Designing a minibinder against a bacterial DUF721 protein

A tyrosine stood out in the binding site of this bacterial DUF721 domain-containing protein, its ring meeting both hydrophobic and charged side chains of the starting binder. That binder, 80 residues long, laid two helices across a largely helical surface.

Target sequence: MSSDKNINPLNQLVEQFAASRGLTELYILGEIQYYWEDLLGKAFAKQVQAIRLKDKKLYLTTQSASHRMELEIRKNEIKDLINAKIGKGIVVSEVVIR

Starting binder: DDFAELIRRLKRRTKETLEDMFDTAYNAAKKSGNPEEVEEIELRAFTDLIKYQRKFTRLIRRLIRRHRRRRRRRRRRRRR

This is the structural model for those sequences.
């Protein structure tokens, strides 16, 4: 049989620790930042920053007008990608572009 | 059996290391007395802990896969 069960608890160590300290959303933001390039591709991820997660609202910024337009078009896609990648239900309910 | 115990020891050591890394960073941040600085340090600490946990998980996966391949190769060589 597979021993993948030995790996799954490892993936939860930091999350469980953060929850015990009341820091779950800060941890989730850290995880989103860790996966940012995987989610959006290197070029796009470099121009867009995930700066805050509060009450399931993810705040993004960019200095580029073209990337801002693309973010507006892709808000729900990005939300869905994040929630699927994190794999813990809905951690982001809304993307807010600043 | 010995392999399973090795994996369990590595997990325990990793958990202890992660907790110590965070507590060290957090305690240093609290001495600064600046709440915004504390939050920035906590976020950076979680980012570092996530990186460390991911590296460790990849190592463990590699060790498990290598262990399984070696067992399969030994069984195939013995069969005729």
């Amino acid at each position: 049989m597979s021993s993948d069960k030995n790996i799954n608890p490892l993936n939860q160590l930091v999350e469980q620790f953060a929850a015990s300290r009341g820091l779950t959303e800060l941890y989730i933001l850290g995880e989103i930042q860790y996966y940012w390039e995987d989610l959006l591709g290197k070029a796009f991820a470099k121009q867009v920053q995930a700066i805050r997660l509060k009450d399931k609202k993810l705040y993004l910024t960019t200095q580029s007008a073209s990337h801002r337009m693309e973010l507006e078009i892709r808000k729900n896609e990005i939300k869905d990608l994040i929630n699927a990648k994190i794999g813990k239900g809905i951690v982001v309910s809304e993307v807010v572009i600043r | 059996d010995d392999f399973a115990e090795l994996i369990r020891r590595l997990k325990r050591r990793t958990k202890e290391t992660l907790e110590d890394m965070f507590d060290t960073a957090y305690n240093a941040a609290k001495k600064s007395g600046n709440p915004e600085e504390v939050e920035e340090i906590e976020l950076r600490a979680f980012t570092d802990l996530i990186k460390y946990q991911r590296k460790f998980t990849r190592l463990i996966r590699r060790l498990i896969r290598r262990h399984r391949r070696r067992r399969r190769r030994r069984r195939r060589r013995r069969r005729r």

All structures and binding effects described here were predicted by computer, and none was measured. Each mutant was compared with the parent sequence, meaning the best binder up to that point.

1. Binder Glu39, which grazed target Leu26, went to Leu, and Lys51, which lay against target Tyr34, went to Gln. Following these substitutions, the target was predicted to be bound about as well as by the parent sequence, which was retained. Both new residues kept the old contacts, although binder Lys15 lost touch with target Leu13.

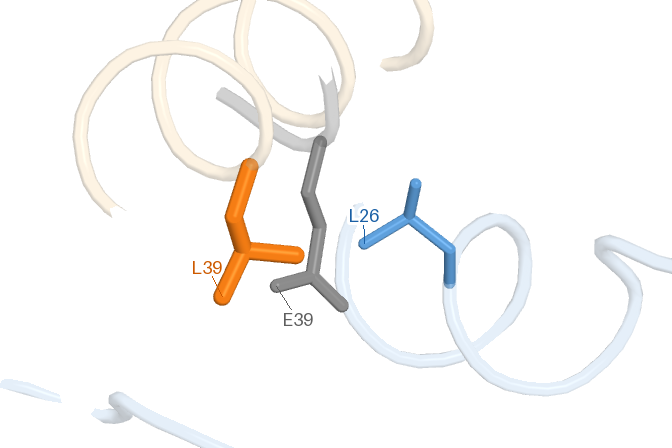
Glu39 to Leu beside target Leu26, with the old side chain gray, the new one orange and the target blue. Dashes in these pictures mark polar contacts in a single prediction; the text follows the consensus of the predictions, so the two can differ.

2. Thr14, in the first binder helix and without a lasting target contact, went to Ala. In the calculations, this appeared to compromise binding. No reliable complex emerged, and the contacts did not explain why.

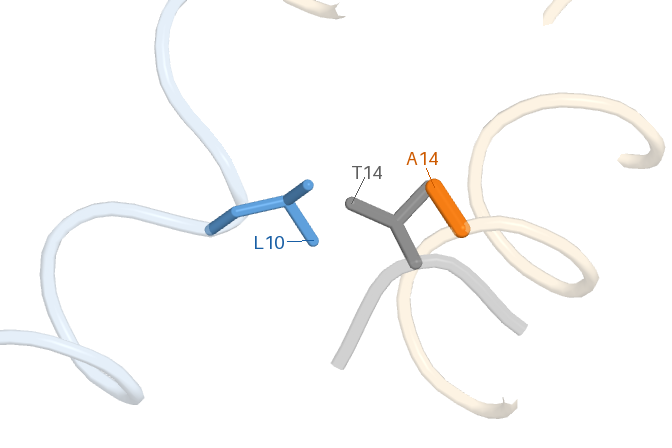
Thr14 to Ala, with target Leu10.

3. Phe46, nestled among target Val14, Ala18, Leu23, Leu26 and Tyr27, went to Trp, and Arg68, hydrogen-bonded to target Ser3, went to Gln. For this pair, predicted binding got far worse. The binder could not be placed with confidence, perhaps because the larger indole overfilled that hydrophobic pocket.

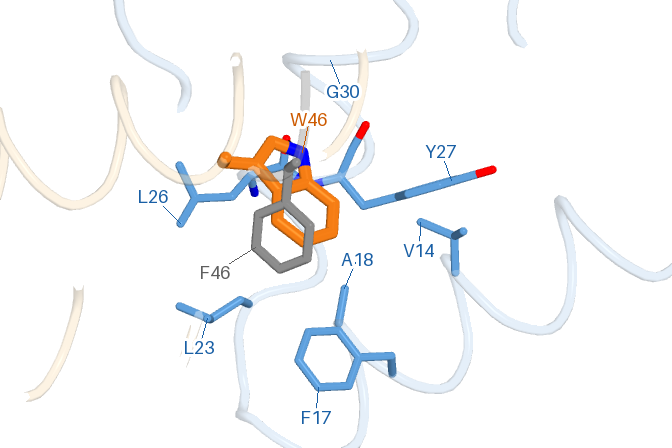
Phe46 to Trp among target Val14, Phe17, Leu23, Leu26 and Tyr27.

4. Gln53, hydrogen-bonded to the backbone of target Asn11, Leu13 and Val14, went to His, as did Arg68, the partner of target Ser3. After these substitutions, the target was expected to be bound far more weakly. The docking was uncertain. A rigid imidazole may have been unable to reproduce the bonds of the flexible glutamine.

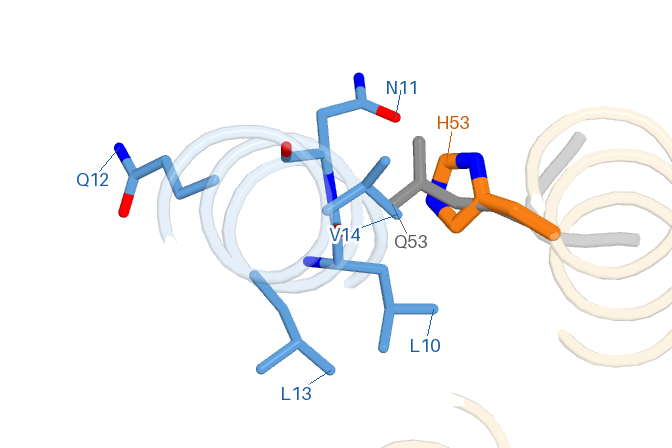
Gln53 to His, with target Leu10 through Val14.

5. Ile50, seated against target Tyr27, Gly30, Glu31 and Tyr34, went to Phe, and Arg68, bonded to target Ser3, went to Tyr. As modelled, the pair appeared to compromise binding severely. No convincing arrangement was found, possibly because a ring lacked room so close to the target helix.

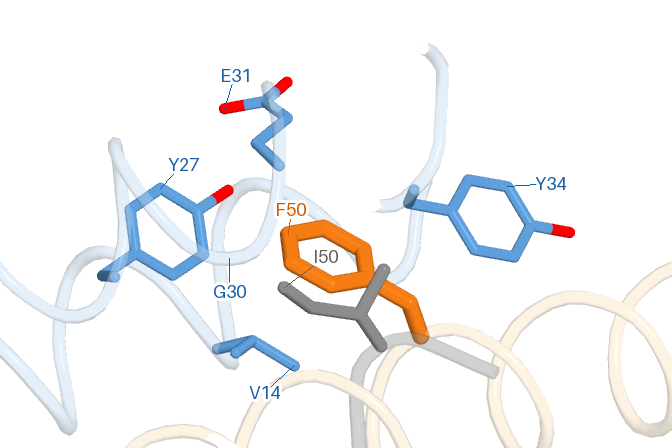
Ile50 to Phe, with target Tyr27, Gly30, Glu31 and Tyr34.

6. Leu43, touching target Leu26 and Leu29, went to Phe, and Ile60, touching target Leu10, went to Leu. Here computed binding got much worse. The complex was left unresolved. Both positions stayed hydrophobic, so size or shape was the likelier problem.

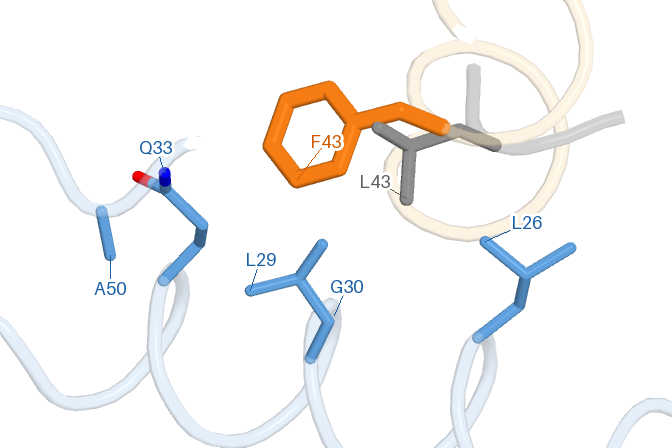
Leu43 to Phe, with target Leu26, Leu29 and Gln33.

7. Asp23, salt-bridged to target Arg21, went to Tyr, and Arg54, which paired with target Glu31 and contacted Tyr34 and Tyr35, went to Val. Following these substitutions, predicted binding fell far below that of the parent sequence. No trustworthy pose remained, plausibly because both binder helices had given up complementary charges.

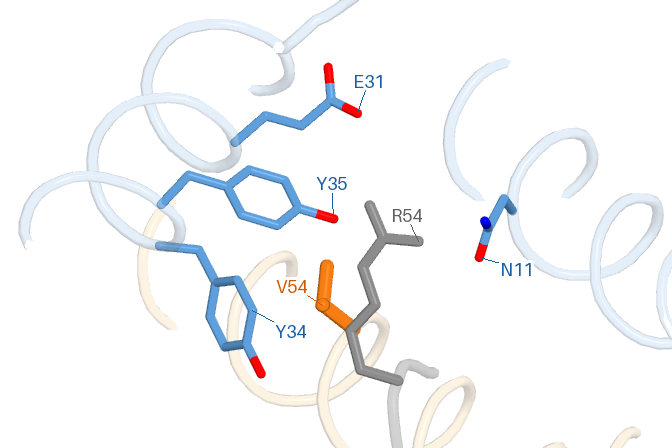
Arg54 to Val, with target Glu31, Tyr34 and Tyr35.

8. Lys11, resting on target Leu10, went to Ala, and Leu18, against target Leu13 and Val14, went to Pro. By the calculations, this appeared to damage binding badly. The binder found no definite placement. Proline lacks a backbone amide hydrogen and probably disrupted the first helix.

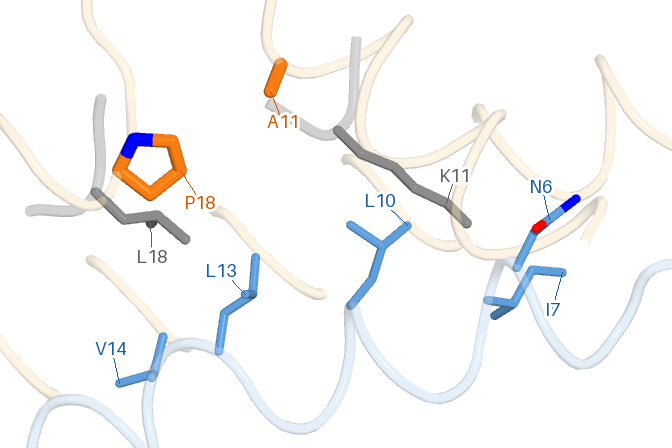
Lys11 to Ala and Leu18 to Pro, overlaid on the earlier pose, with target Leu10, Leu13 and Val14.

9. Asp2, with no regular target partner, went to Pro, and Leu49, touching target Val14, went to Val. With this pair, predicted binding got worse. The pose was unreliable. Valine may have been too short to reach, although the proline could also have contributed.

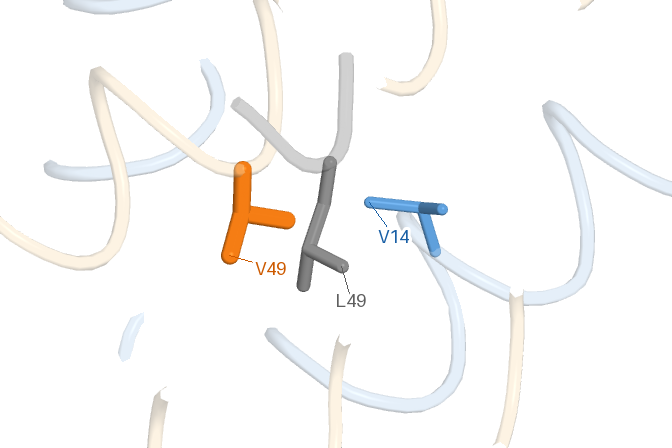
Leu49 to Val, with target Val14.

10. Leu43, lying against target Leu26 and Leu29, went to Asn. Following this substitution, the target was predicted to be bound better, and the mutant became the parent sequence. Asn43 still touched target Leu29 and hydrogen-bonded to the backbone of target Ile51, while its own backbone bonded to target Gln33. Binder Thr47 also engaged Gln33 and Phe46 reached target Phe17, though Arg54 lost its salt bridge to target Glu31. A polar residue apparently suited this patch by using bonding partners that leucine could not.

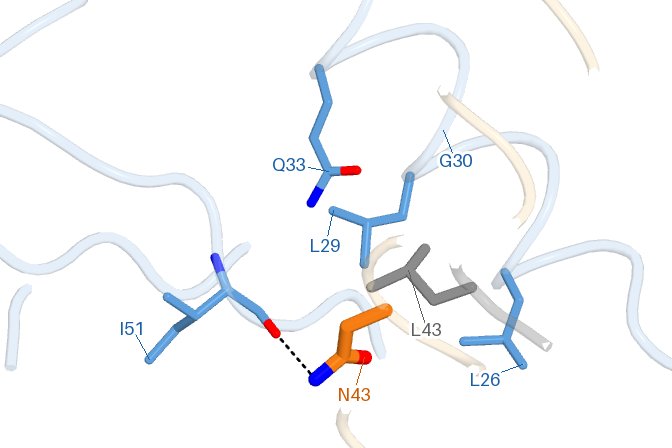
Leu43 to Asn, with target Leu29, Gln33 and Ile51.

11. Lys15 went to Met and Leu18 to Val; both had touched target Leu13. In the model, the pair appeared to weaken binding greatly. No dependable complex formed. Valine's shorter reach and poor helix propensity were possible causes.

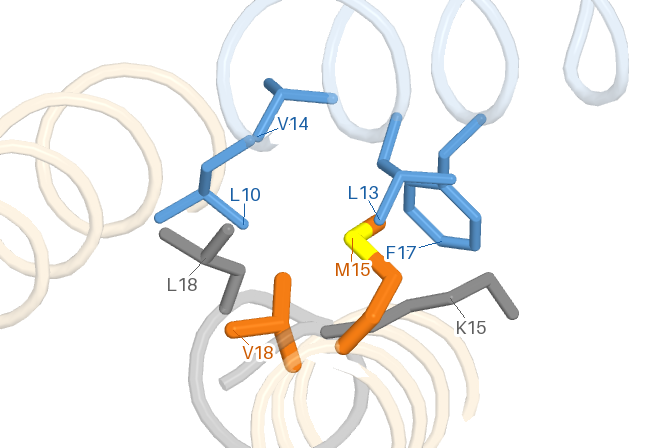
Lys15 to Met and Leu18 to Val, with target Leu13, Val14 and Phe17.

12. Leu18, against target Leu13, went to Asp, and Arg54, which lay on target Tyr34 and hydrogen-bonded to Tyr35, went to Lys. For this mutant, computed binding got far worse. Its placement was uncertain. A carboxylate facing hydrophobic surface was probably costly, and lysine may have replaced arginine's flat guanidinium poorly.

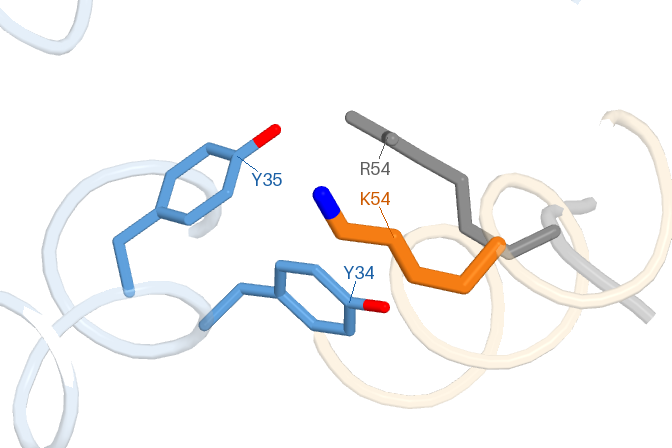
Arg54 to Lys, overlaid on the earlier pose, with target Tyr34 and Tyr35.

13. Lys15, on target Leu13, went to Gln, and Ile50, contacting target Val14, Tyr27, Gly30, Glu31 and Tyr34, went to Val. After these substitutions, the target was expected to be held far less well. No clear pose emerged, and looser packing at either position could have been responsible.

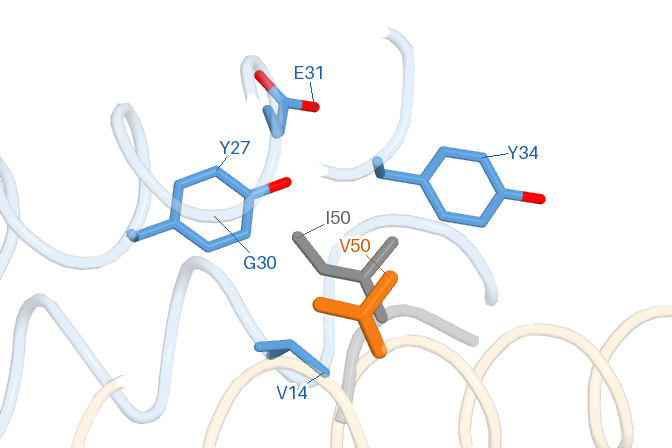
Ile50 to Val, overlaid on the earlier pose, with target Tyr27, Glu31 and Tyr34.

14. Leu18, touching target Leu13, went to Ile, and Asn43, engaging target Leu29, Gln33 and Ile51, went to Ser. By the calculations, the pair appeared to boost binding, and both were carried forward. Ile18 reached target Val14 and Phe17 as well as Leu13, whereas Ser43 kept only Leu29 and binder Thr47 stopped packing against target Gln33. Broader hydrophobic contact was a plausible reason, but neither substitution was tested alone.

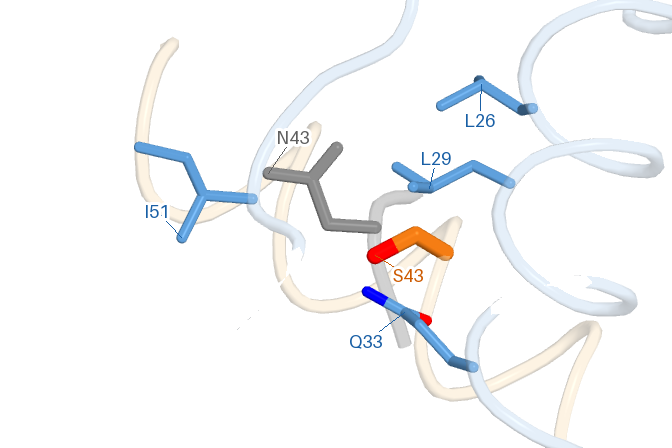
Asn43 to Ser, with target Leu29, Gln33 and Ile51.

15. Binder Tyr26, which made no persistent target contact, went to Trp. Here predicted binding got worse. Trp26 found no steady partner either, and binder Phe46 lost target Phe17, which suggested an indirect effect.

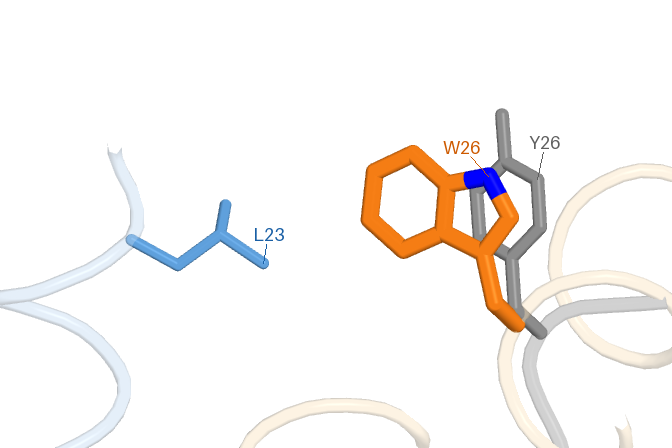
Tyr26 to Trp, with target Leu23.

16. Ile50, now against target Tyr27, Glu31 and Tyr34, went to Val alone. Following this substitution, the target was predicted to be bound far worse. Valine kept those neighbours, and binder Arg54 regained target Glu31, but binder Ser43 lost target Leu29 and binder Thr47 lost target Gly30 and Tyr34. Removing one carbon seemingly changed how the helix sat, which may also have contributed in mutant 13.

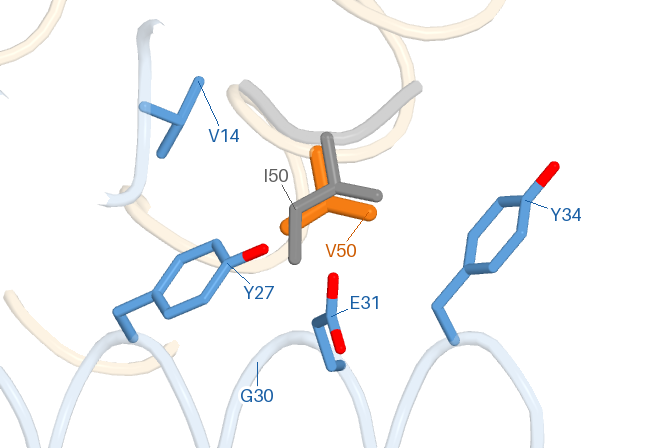
Ile50 to Val, with target Tyr27, Gly30, Glu31 and Tyr34.

17. Binder Ile7, without a stable target contact, went to Lys, and Phe46, in the pocket that now included target Phe17, went to Trp. As modelled, this appeared to compromise binding severely. No credible complex was obtained. The echo of mutant 3 pointed to tryptophan's bulk, though neither mutant isolated it.

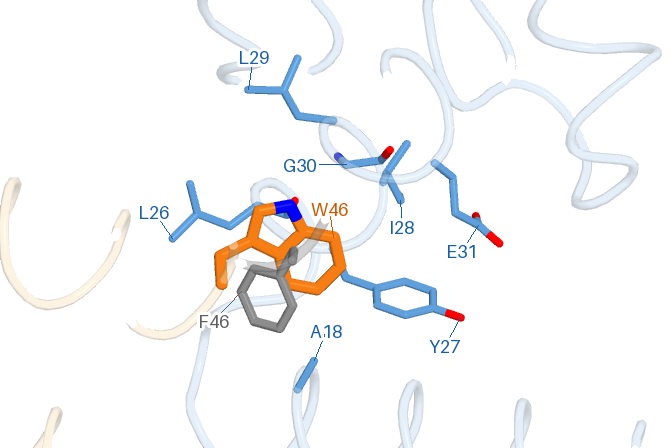
Phe46 to Trp, with target Ala18 and Leu26 through Glu31.

18. Glu39, now touching target Leu26 and salt-bridged to target Arg52, went to Trp, and Gln53, bonded to the target backbone, went to Val. For this pair, computed binding got far worse. Trp39 spread over target Leu26, Leu29, Ile51 and Arg52, and Val53 touched target Leu10 and Val14, while binder Glu42, Ser43 and Thr47 lost contacts. The new packing apparently could not repay the lost salt bridge and hydrogen bonds.

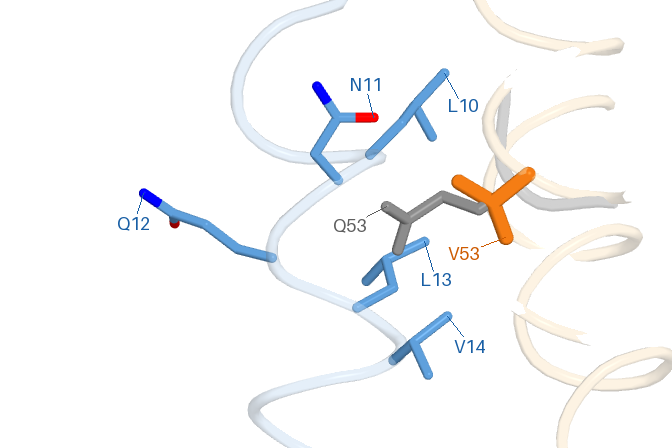
Gln53 to Val, with target Leu10 through Val14.

19. Lys11, now salt-bridged to target Asp4 and touching Leu13, went to Val, and Thr57, which only brushed target Leu10 and Asn11, went to Lys. Following these substitutions, the target was predicted to be bound better, and both were kept. Val11 settled on target Leu10, while Lys57 lay along target Ile7, Leu10 and Asn11 and hydrogen-bonded to the last. Together they may have enclosed Leu10 well enough to outweigh the lost salt bridge.

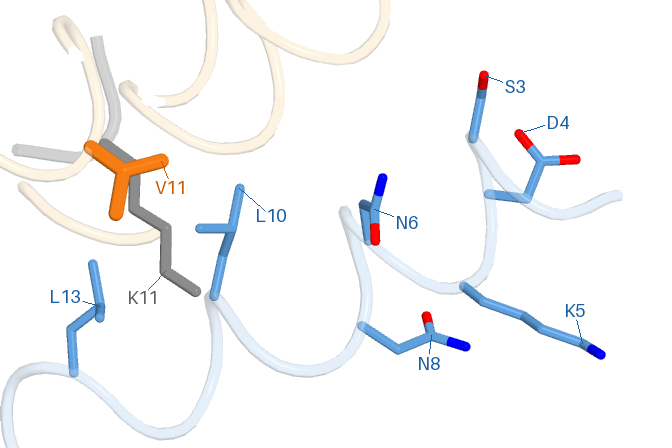
Lys11 to Val, with target Asp4, Leu10 and Leu13.

Mutant 19 was the best design overall, predicted to bind far better than the start through a confidently modelled interface. It carried Lys11 to Val, Leu18 to Ile, Leu43 to Ser and Thr57 to Lys.

Final binder: DDFAELIRRLVRRTKETIEDMFDTAYNAAKKSGNPEEVEEIESRAFTDLIKYQRKFKRLIRRLIRRHRRRRRRRRRRRRR

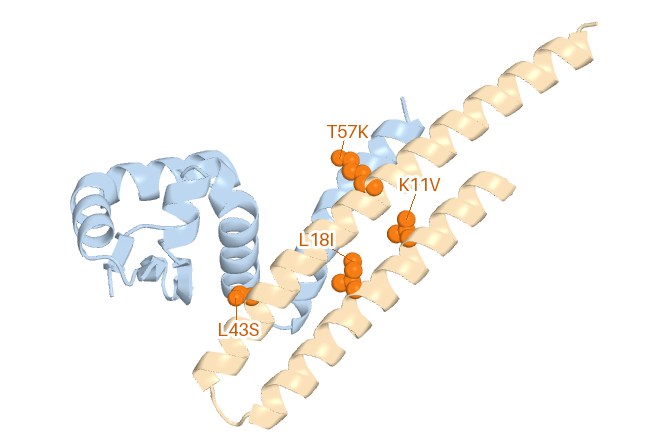
The final complex, with the target pale blue, the binder pale orange and side chains that differ from the start as orange spheres.

The predictions favored a closely fitted hydrophobic centre: binder Phe46 in the pocket formed by target Val14, Phe17, Ala18, Leu23, Leu26 and Tyr27, and binder Ile50 between target Tyr27 and Tyr34. Binder Val11, Ile18 and Leu49 and the long chain of Lys57 covered the target's hydrophobic stripe from Ile7 to Phe17. At binder position 43, a small polar residue was preferred.

Around that centre, the favored designs kept binder Gln53 bonded to the target backbone, Arg54 against target Tyr34 and Tyr35, and acidic residues at 23 and 39 opposite target Arg21 and Arg52. The predictions argued against shortening Ile50, and against Ala14 or Trp26 even though those binder positions lacked steady contacts. Less certainly, because the substitutions came in pairs, they disfavored bulkier aromatics at 43, 46 and 50, Pro, Asp or Val at 18, and replacing Gln53 or Arg54.